# Editing a nanobody against glycerol-3-phosphate cytidylyltransferase

Target, glycerol-3-phosphate cytidylyltransferase: MNQKPDFDVLIDDKALNAVQWREDNCLKKKIGFVASCFDLLHAGHCMMLQDAKTKCGYLVAALQTDPTLDRPKSKNKPIQALDERFLVLESNKYVDEIVIYKTEEELLNLIKDIKPDVRILGDEYENKDYMGKGLEKEVHFHKRSTHNWSTTNLRKRIFEAELET

Starting nanobody, numbered sequentially: QVQLQESGGGLVQPGGSLRLSCAASGSGVLITNTGWYRQAPGKQREQVATIYKQGNLVYADSVKGRFTISRDNAKNTVYLQMNSLKPEDTAVYYCNAQYIDERSEYLDSWGQGTQVTVSS

Structure prediction before any mutation:
């Protein structure tokens, strides 16, 4: 007797996990790519991630370990440790995958390897050069200029609050 | 440091199945992903399958539908179920884990590798 019950052996691929279920229900998702230090993840980051997710079906967030490795004079070391930033970013409902990079060269290589369908950048890069320009199929500029939530502003607010003690 | 211990390789006929296991150990680390890579003689090492901490999965096109990666968090073990094996799947299979250590460095660890041979 070589016949099985009426339900096929469906369990061998559908019983594995929820991510496998998503792949079974989608032919091909647009891949979005956003890169940042994600230090002191705040409302501005969340708005950008939400906006990014409207442009893709699968959002890759590239987490920079330490921007001062390439930009020691113009960037600050992160306040939060890498594992803190990873865990906080992982908790954001719009992020599907996190990849970690150290240098701008590594970022370029990630973009070349992932080949994202849409790159998400802050609108300060509109009409400027940026790492990996031309390697993506399309670019979306998030309107950061319409809100004042930033890591720089948050640092200032914290500093000012500490001075009042 | 993350230590990886692989098992489950061997010799199998075409169309057969194998299940690889990769047990991870280490304290004070946050593993961000674990995956399987393979290297055939004279070839570059290639990604086979990766499972991320968030639960998302990545597969090489050549193994989609035949291989399944899964995780048992209670045992800190990642599995690769390999079905419908073909001679071209013959390779040394390596486990890799990427992690953040107690000093906030982003590192990886590799297993010793386990041989998978598919031949009649």
């Amino acid at each position: 007797m070589n016949q099985k019950p009426d339900f096929d052996v469906l369990i061998d691929d559908k019983a594995l996990n929820a991510v496998q279920w998503r792949e079974d229900n989608c032919l091909k998702k647009k891949i979005g790519f956003v890169a940042s230090c994600f230090d002191l993840l705040h409302a501005g980051h969340c708005m950008m991630l939400q906006d990014a997710k409207t442009k893709c079906g699968y959002l890759v967030a590239a987490l920079q370990t330490d921007p001062t490795l390439d930009r020691p004079k113009s960037k600050n070391k992160p306040i939060q440790a890498l594992d803190e930033r990873f865990l906080v970013l992982e908790s954001n409902k719009y992020v599907d995958e996190i990849v970690i990079y150290k240098t701008e060269e590594e970022l370029l290589n990630l973009i070349k390897d992932i080949k994202p369908d849409v790159r998400i950048l802050g609108d300060e890069y509109e009409n400027k050069d940026y790492m990996g320009k031309g390697l993506e199929k399309e670019v979306h500029f998030h309107k950061r200029s319409t809100h004042n939530w930033s890591t720089t502003n948050l640092r200032k607010r914290i500093f000012e609050a500490e001075l009042e003690t | 440091q993350v230590q990886l211990q692989e098992s489950g390789g061997g010799l199998v006929q075409p169309g057969g199945s194998l299940r690889l296991s990769c047990a991870a150990s280490g304290s004070g680390v946050l593993i961000t992903n674990t995956g399987w890579y393979r290297q055939a003689p004279g070839k570059q090492r290639e990604q086979v399958a990766t499972i991320y901490k968030q639960g998302n999965l990545v597969y090489a096109d050549s193994v989609k539908g035949r291989f399944t990666i899964s995780r048992d968090n209670a045992k800190n073990t990642v599995y690769l179920q390999m079905n419908s094996l073909k001679p071209e799947d013959t390779a040394v299979y390596y486990c890799n884990a990427q992690y953040i250590d107690e000093r906030s460095e982003y590192l990886d660890s590799w297993g010793q590798g386990t041989q998978v041979t598919v031949s009649s």

All structures and binding changes here are computed predictions, not observations.

## Q54W and Y106F

Problem: Binder Gln54 (CDR2) touches target Glu90, and binder Tyr106 (CDR3) touches target Ile100. Can Q54W with Y106F be regarded as beneficial?

Solution: Yes, predicted binding improves, making this the baseline. The pose shifts, and Trp54 meets target Glu97, adding a backbone hydrogen bond. Phe106 contacts target Thr65, Leu82, Ile100 and Lys102, with a backbone bond to the last. Broader contact may explain the gain, but neither edit is isolated.

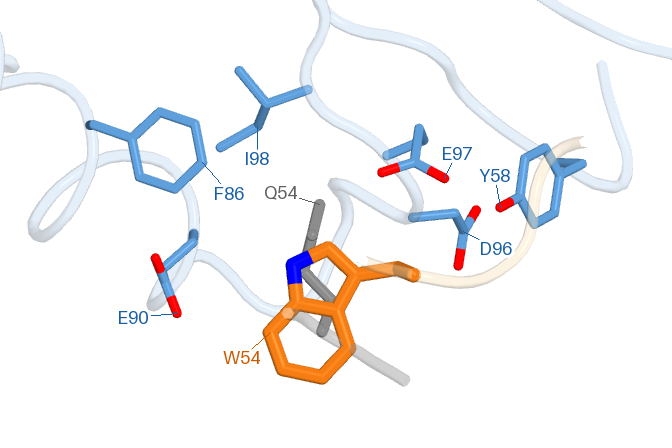
Q54W (old side chain gray, new orange) near target Glu90 and Glu97 (blue). The close-ups each come from a single predicted structure, whose polar contacts are dashed; some don't hold up in repeat predictions, and the text doesn't count them.

## L57Y

Problem: Binder Leu57 (CDR2) has no steady target contact. Is the L57Y variant a poorer binder than the baseline?

Solution: Yes, it is predicted to be poorer. The pose shifts, but Tyr57 finds no lasting partner either, so the contacts leave the loss unexplained.

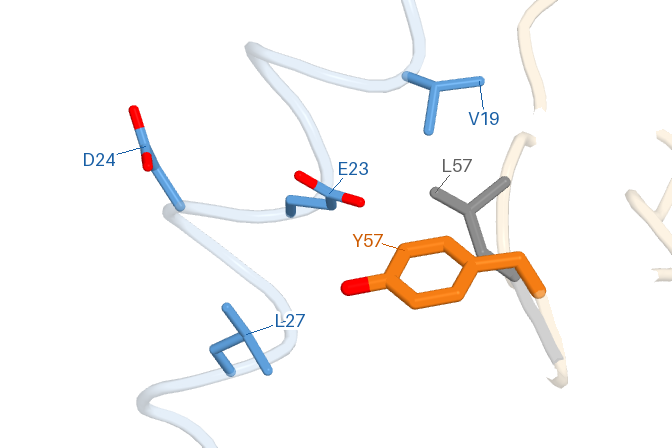
L57Y with target Glu23, Asp24 and Leu27.

## T32I and L57F

Problem: Binder Thr32 (CDR1) touches target Phe86 and Ile100, while Leu57 lacks a steady partner. Do T32I and L57F together compromise binding?

Solution: Yes, predicted binding is severely compromised. No reliable pose emerges, and either edit could be responsible.

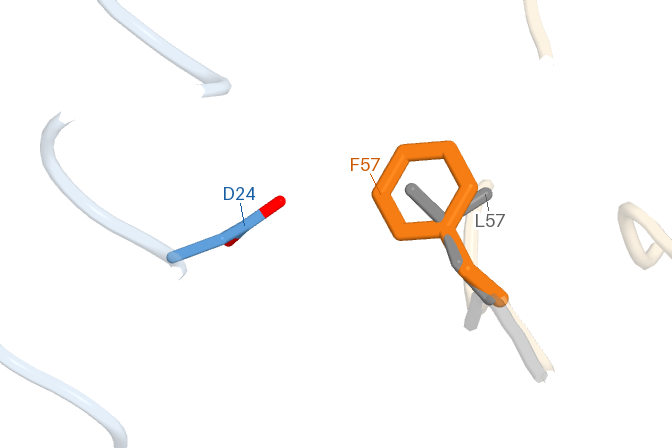
L57F with target Asp24, laid onto the baseline pose.

## L30K and I100R

Problem: Binder Leu30 (CDR1) touches target Phe86, and binder Ile100 (CDR3) lies against target Leu82, Asp83, Phe86 and Ile100. Are L30K and I100R beneficial together?

Solution: No, the pair is predicted to be highly detrimental, leaving the pose uncertain. Charges may suit this largely hydrophobic patch poorly, though neither edit is tested alone.

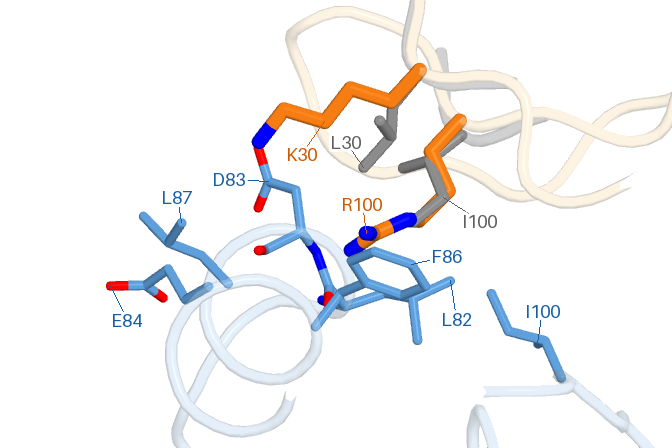
L30K and I100R near target Leu82, Asp83 and Phe86, laid onto the baseline pose.

## V58W

Problem: Binder Val58 (CDR2) rests against target Asp113 and Ile114. Does V58W make a poorer binder?

Solution: Yes, a far poorer one in the prediction, with no dependable pose. The bulky indole may not fit against this target helix.

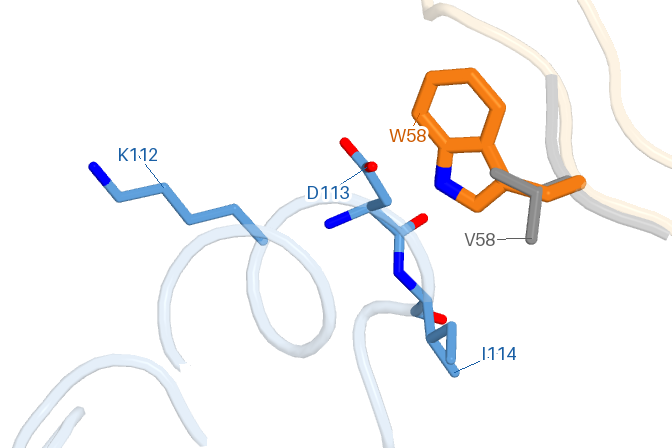
V58W near target Asp113 and Ile114, laid onto the baseline pose.

## F106G

Problem: Binder Phe106 contacts target Thr65, Leu82, Ile100 and Lys102. Does F106G compromise binding?

Solution: Yes, computed binding suffers greatly, and the pose becomes uncertain. Glycine removes the ring and adds flexibility, probably costing CDR3 an anchor.

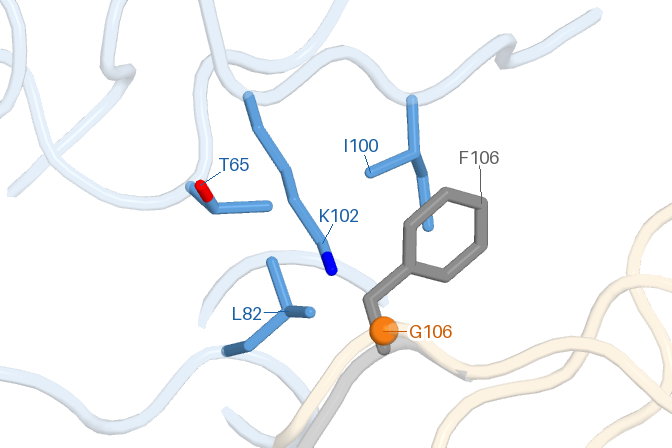
F106G near target Thr65, Leu82, Ile100 and Lys102, laid onto the baseline pose.

## T32I

Problem: Binder Thr32 touches target Phe86 and Ile100. Is T32I alone beneficial?

Solution: No, it is predicted to be highly detrimental, with no trustworthy pose. It could therefore account for the earlier loss alongside L57F. Despite the hydrophobic neighbours, isoleucine may be too large, or the hydroxyl may matter.

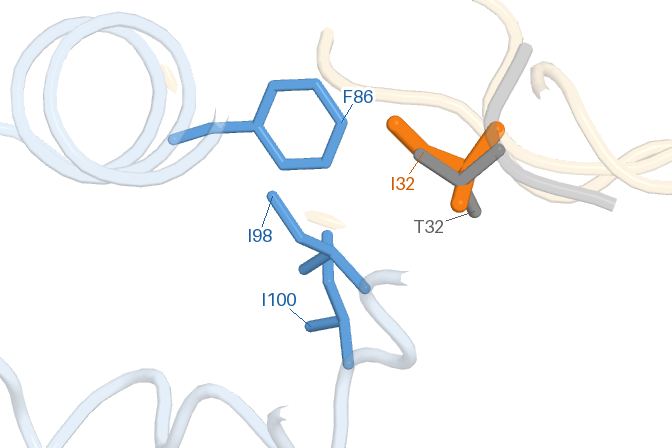
T32I near target Phe86, Ile98 and Ile100.

## S104N

Problem: Binder Ser104 (CDR3) hydrogen-bonds to target Asp83 and the backbone of Leu82 and Asp83. Is the S104N variant a poorer binder?

Solution: Yes, it is expected to be far poorer, and its placement is unresolved. Asparagine is also polar, but may be too long to nestle against this helix.

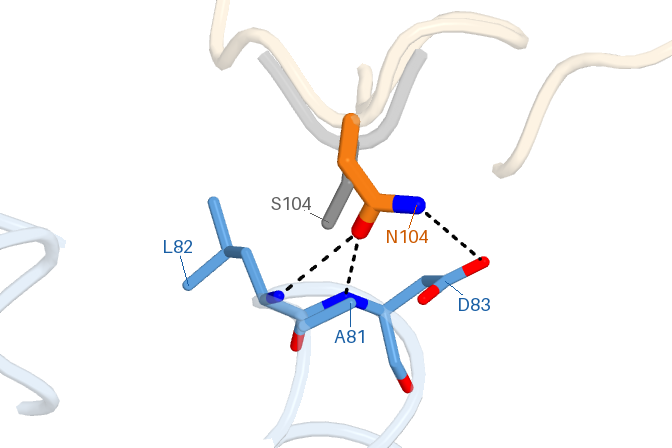
S104N near target Ala81, Leu82 and Asp83.

## W54Y

Problem: Binder Trp54 lies against target Glu97, with a backbone hydrogen bond. Does W54Y compromise binding?

Solution: It doesn't; predicted binding strengthens greatly, and this becomes the baseline. Tyr54 keeps those interactions, touches target Lys4 and Glu90, hydrogen-bonds to Glu90, and adds a backbone bond to target Tyr58. A slimmer ring tipped with a hydroxyl probably suits this acidic patch.

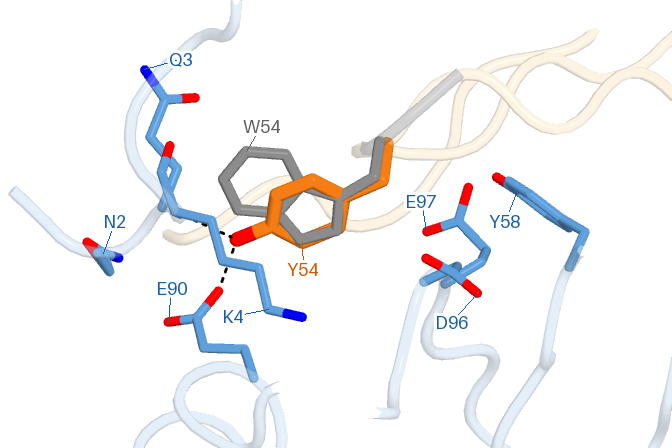
W54Y near target Lys4, Tyr58, Glu90 and Glu97.

## N56L

Problem: Binder Asn56 (CDR2) touches target Tyr58 and Glu97, with backbone hydrogen bonds to both. Can N56L be regarded as beneficial?

Solution: Yes, modelled binding improves, and the edit joins the baseline. Leu56 retains both bonds and also reaches target Ile114, probably adding hydrophobic contact without disturbing the loop.

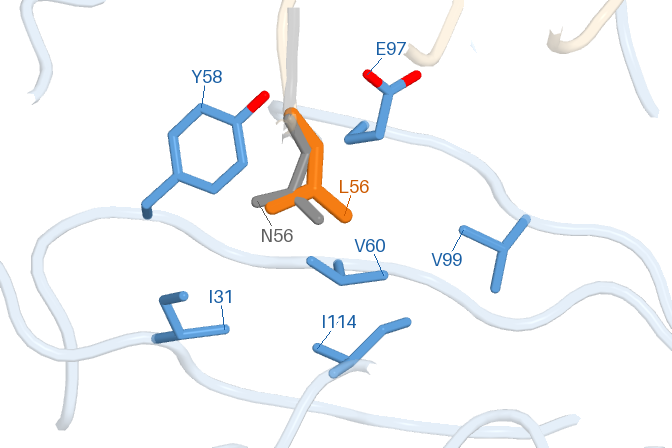
N56L near target Tyr58, Glu97 and Ile114.

## L56W

Problem: Binder Leu56 contacts target Tyr58, Glu97 and Ile114. Does L56W make a poorer binder?

Solution: Yes, predicted binding weakens. Trp56 additionally reaches target Val60 and Val99, but the pose shifts. Binder positions 54 and 56 lose their backbone bonds to target Tyr58, and binder Val58 leaves target Asp113. The displacement apparently outweighs the extra contact.

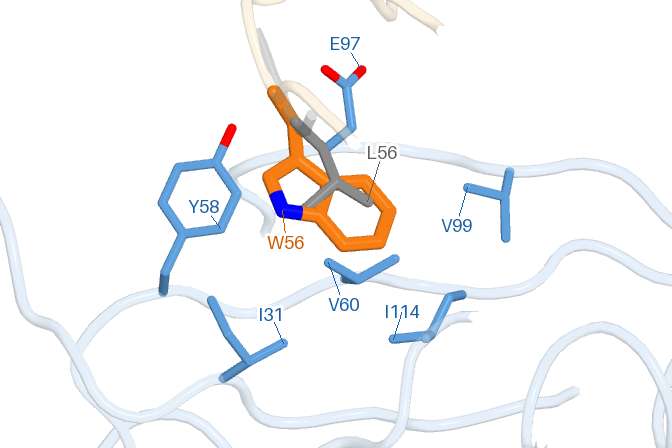
L56W near target Tyr58, Val60, Val99 and Ile114.

## I100L and S104P

Problem: Binder Ile100 touches target Leu82, Asp83, Phe86 and Ile100, while binder Ser104 hydrogen-bonds to Leu82 and Asp83. Do I100L and S104P together compromise binding?

Solution: No, predicted binding is about unchanged, and the baseline stays. Leu100 keeps the same partners. Pro104 lacks serine's bonds but sits against target Ala81, Leu82 and Asp83. Compactness may matter more there than hydrogen bonding, although the edits could offset each other.

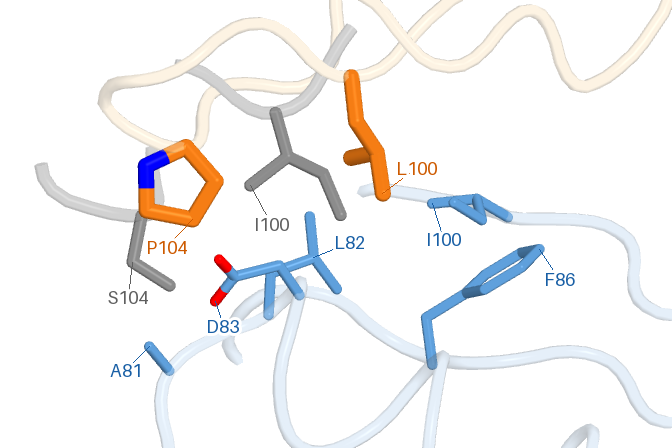
I100L and S104P near target Ala81, Leu82, Asp83 and Phe86.

## Y54L and L56N

Problem: Binder Tyr54 hydrogen-bonds to target Glu90, and binder Leu56 touches target Ile114. Both make backbone bonds to target Tyr58 and Glu97. Are Y54L and L56N beneficial together?

Solution: No, they are predicted to be highly detrimental. The pose shifts and Leu54 gains target Asp96, but the Glu90 bond, both Tyr58 bonds and position 56's contact with Ile114 disappear. Restoring Asn56 probably explains part of the loss, and removing tyrosine may deepen it.

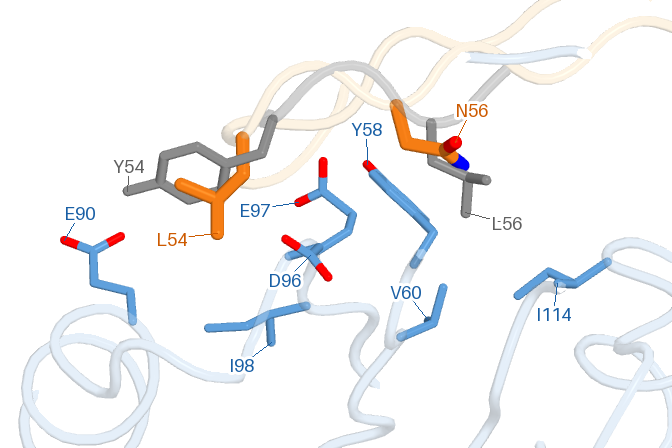
Y54L and L56N near target Tyr58, Glu90, Glu97 and Ile114.

## L56F

Problem: Binder Leu56 lies against target Tyr58, Glu97 and Ile114. Is the L56F variant a poorer binder?

Solution: No, it is predicted to be roughly equivalent, and Leu56 stays. Phe56 adds target Ile31 and Val60, while the pose shifts and both backbone bonds to Tyr58 vanish. Gains and losses seem to balance.

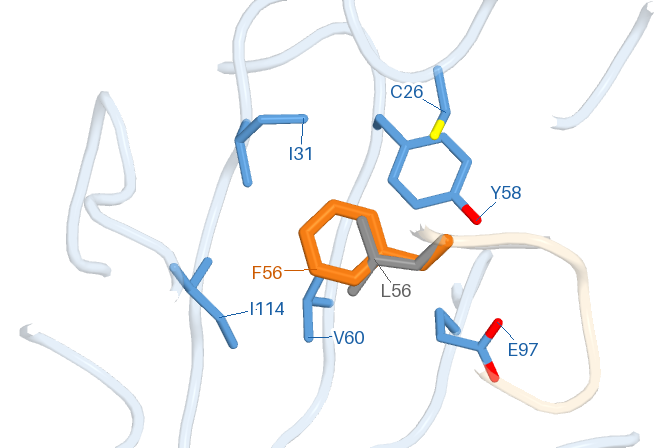
L56F near target Ile31, Tyr58 and Val60, with the baseline laid onto the new pose.

## T32S

Problem: Binder Thr32 touches target Phe86 and Ile100. Does T32S compromise binding?

Solution: No, computed binding is essentially intact, and the baseline stays. Ser32 only grazes target Ile98 and Ile100, suggesting that small size or a hydroxyl matters more here than close packing.

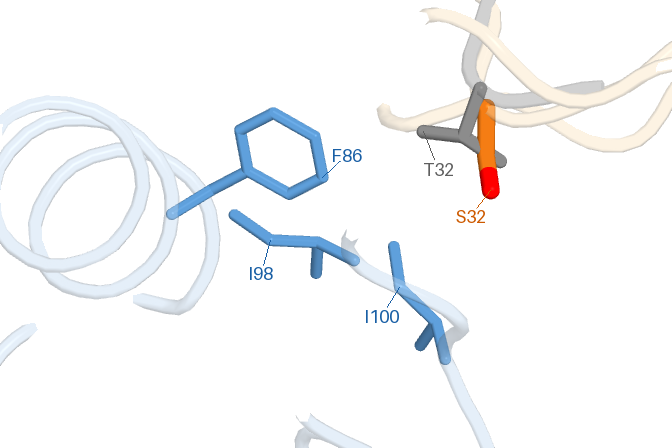
T32S near target Phe86, Ile98 and Ile100.

## What the predictions favor

The best design carries Q54Y, N56L and Y106F, and is predicted to bind far better than the start.

Final sequence: QVQLQESGGGLVQPGGSLRLSCAASGSGVLITNTGWYRQAPGKQREQVATIYKYGLLVYADSVKGRFTISRDNAKNTVYLQMNSLKPEDTAVYYCNAQYIDERSEFLDSWGQGTQVTVSS

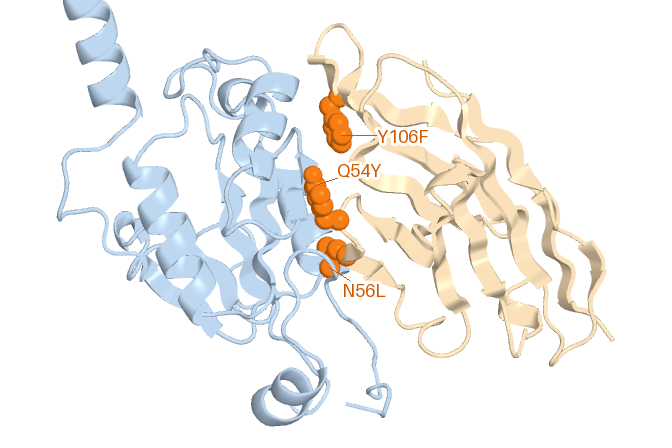
The final complex, with the target pale blue, the binder pale orange and changed side chains as orange spheres.

In CDR2, the predictions favor tyrosine at binder position 54, bonding to target Glu90, and leucine or phenylalanine at 56, reaching target Ile114. Backbone bonds to target Glu97 accompany both. Binder Lys53 and Asp61 add salt bridges to target Glu90 and Lys115, respectively, though their worth is untested.

Around target Leu82, Phe86 and Ile100, the predictions favor hydrophobic binder residues: Leu30, Ile100 and Phe106. Binder position 32 appears to need a small side chain, threonine or serine, and 104 a compact one, serine or possibly proline.

They disfavor binder Ile32, Asn104, Gly106, tryptophan at 56 or 58, tyrosine at 57, and paired positive charges at 30 and 100. Extra contact seems most useful when it preserves the existing pose.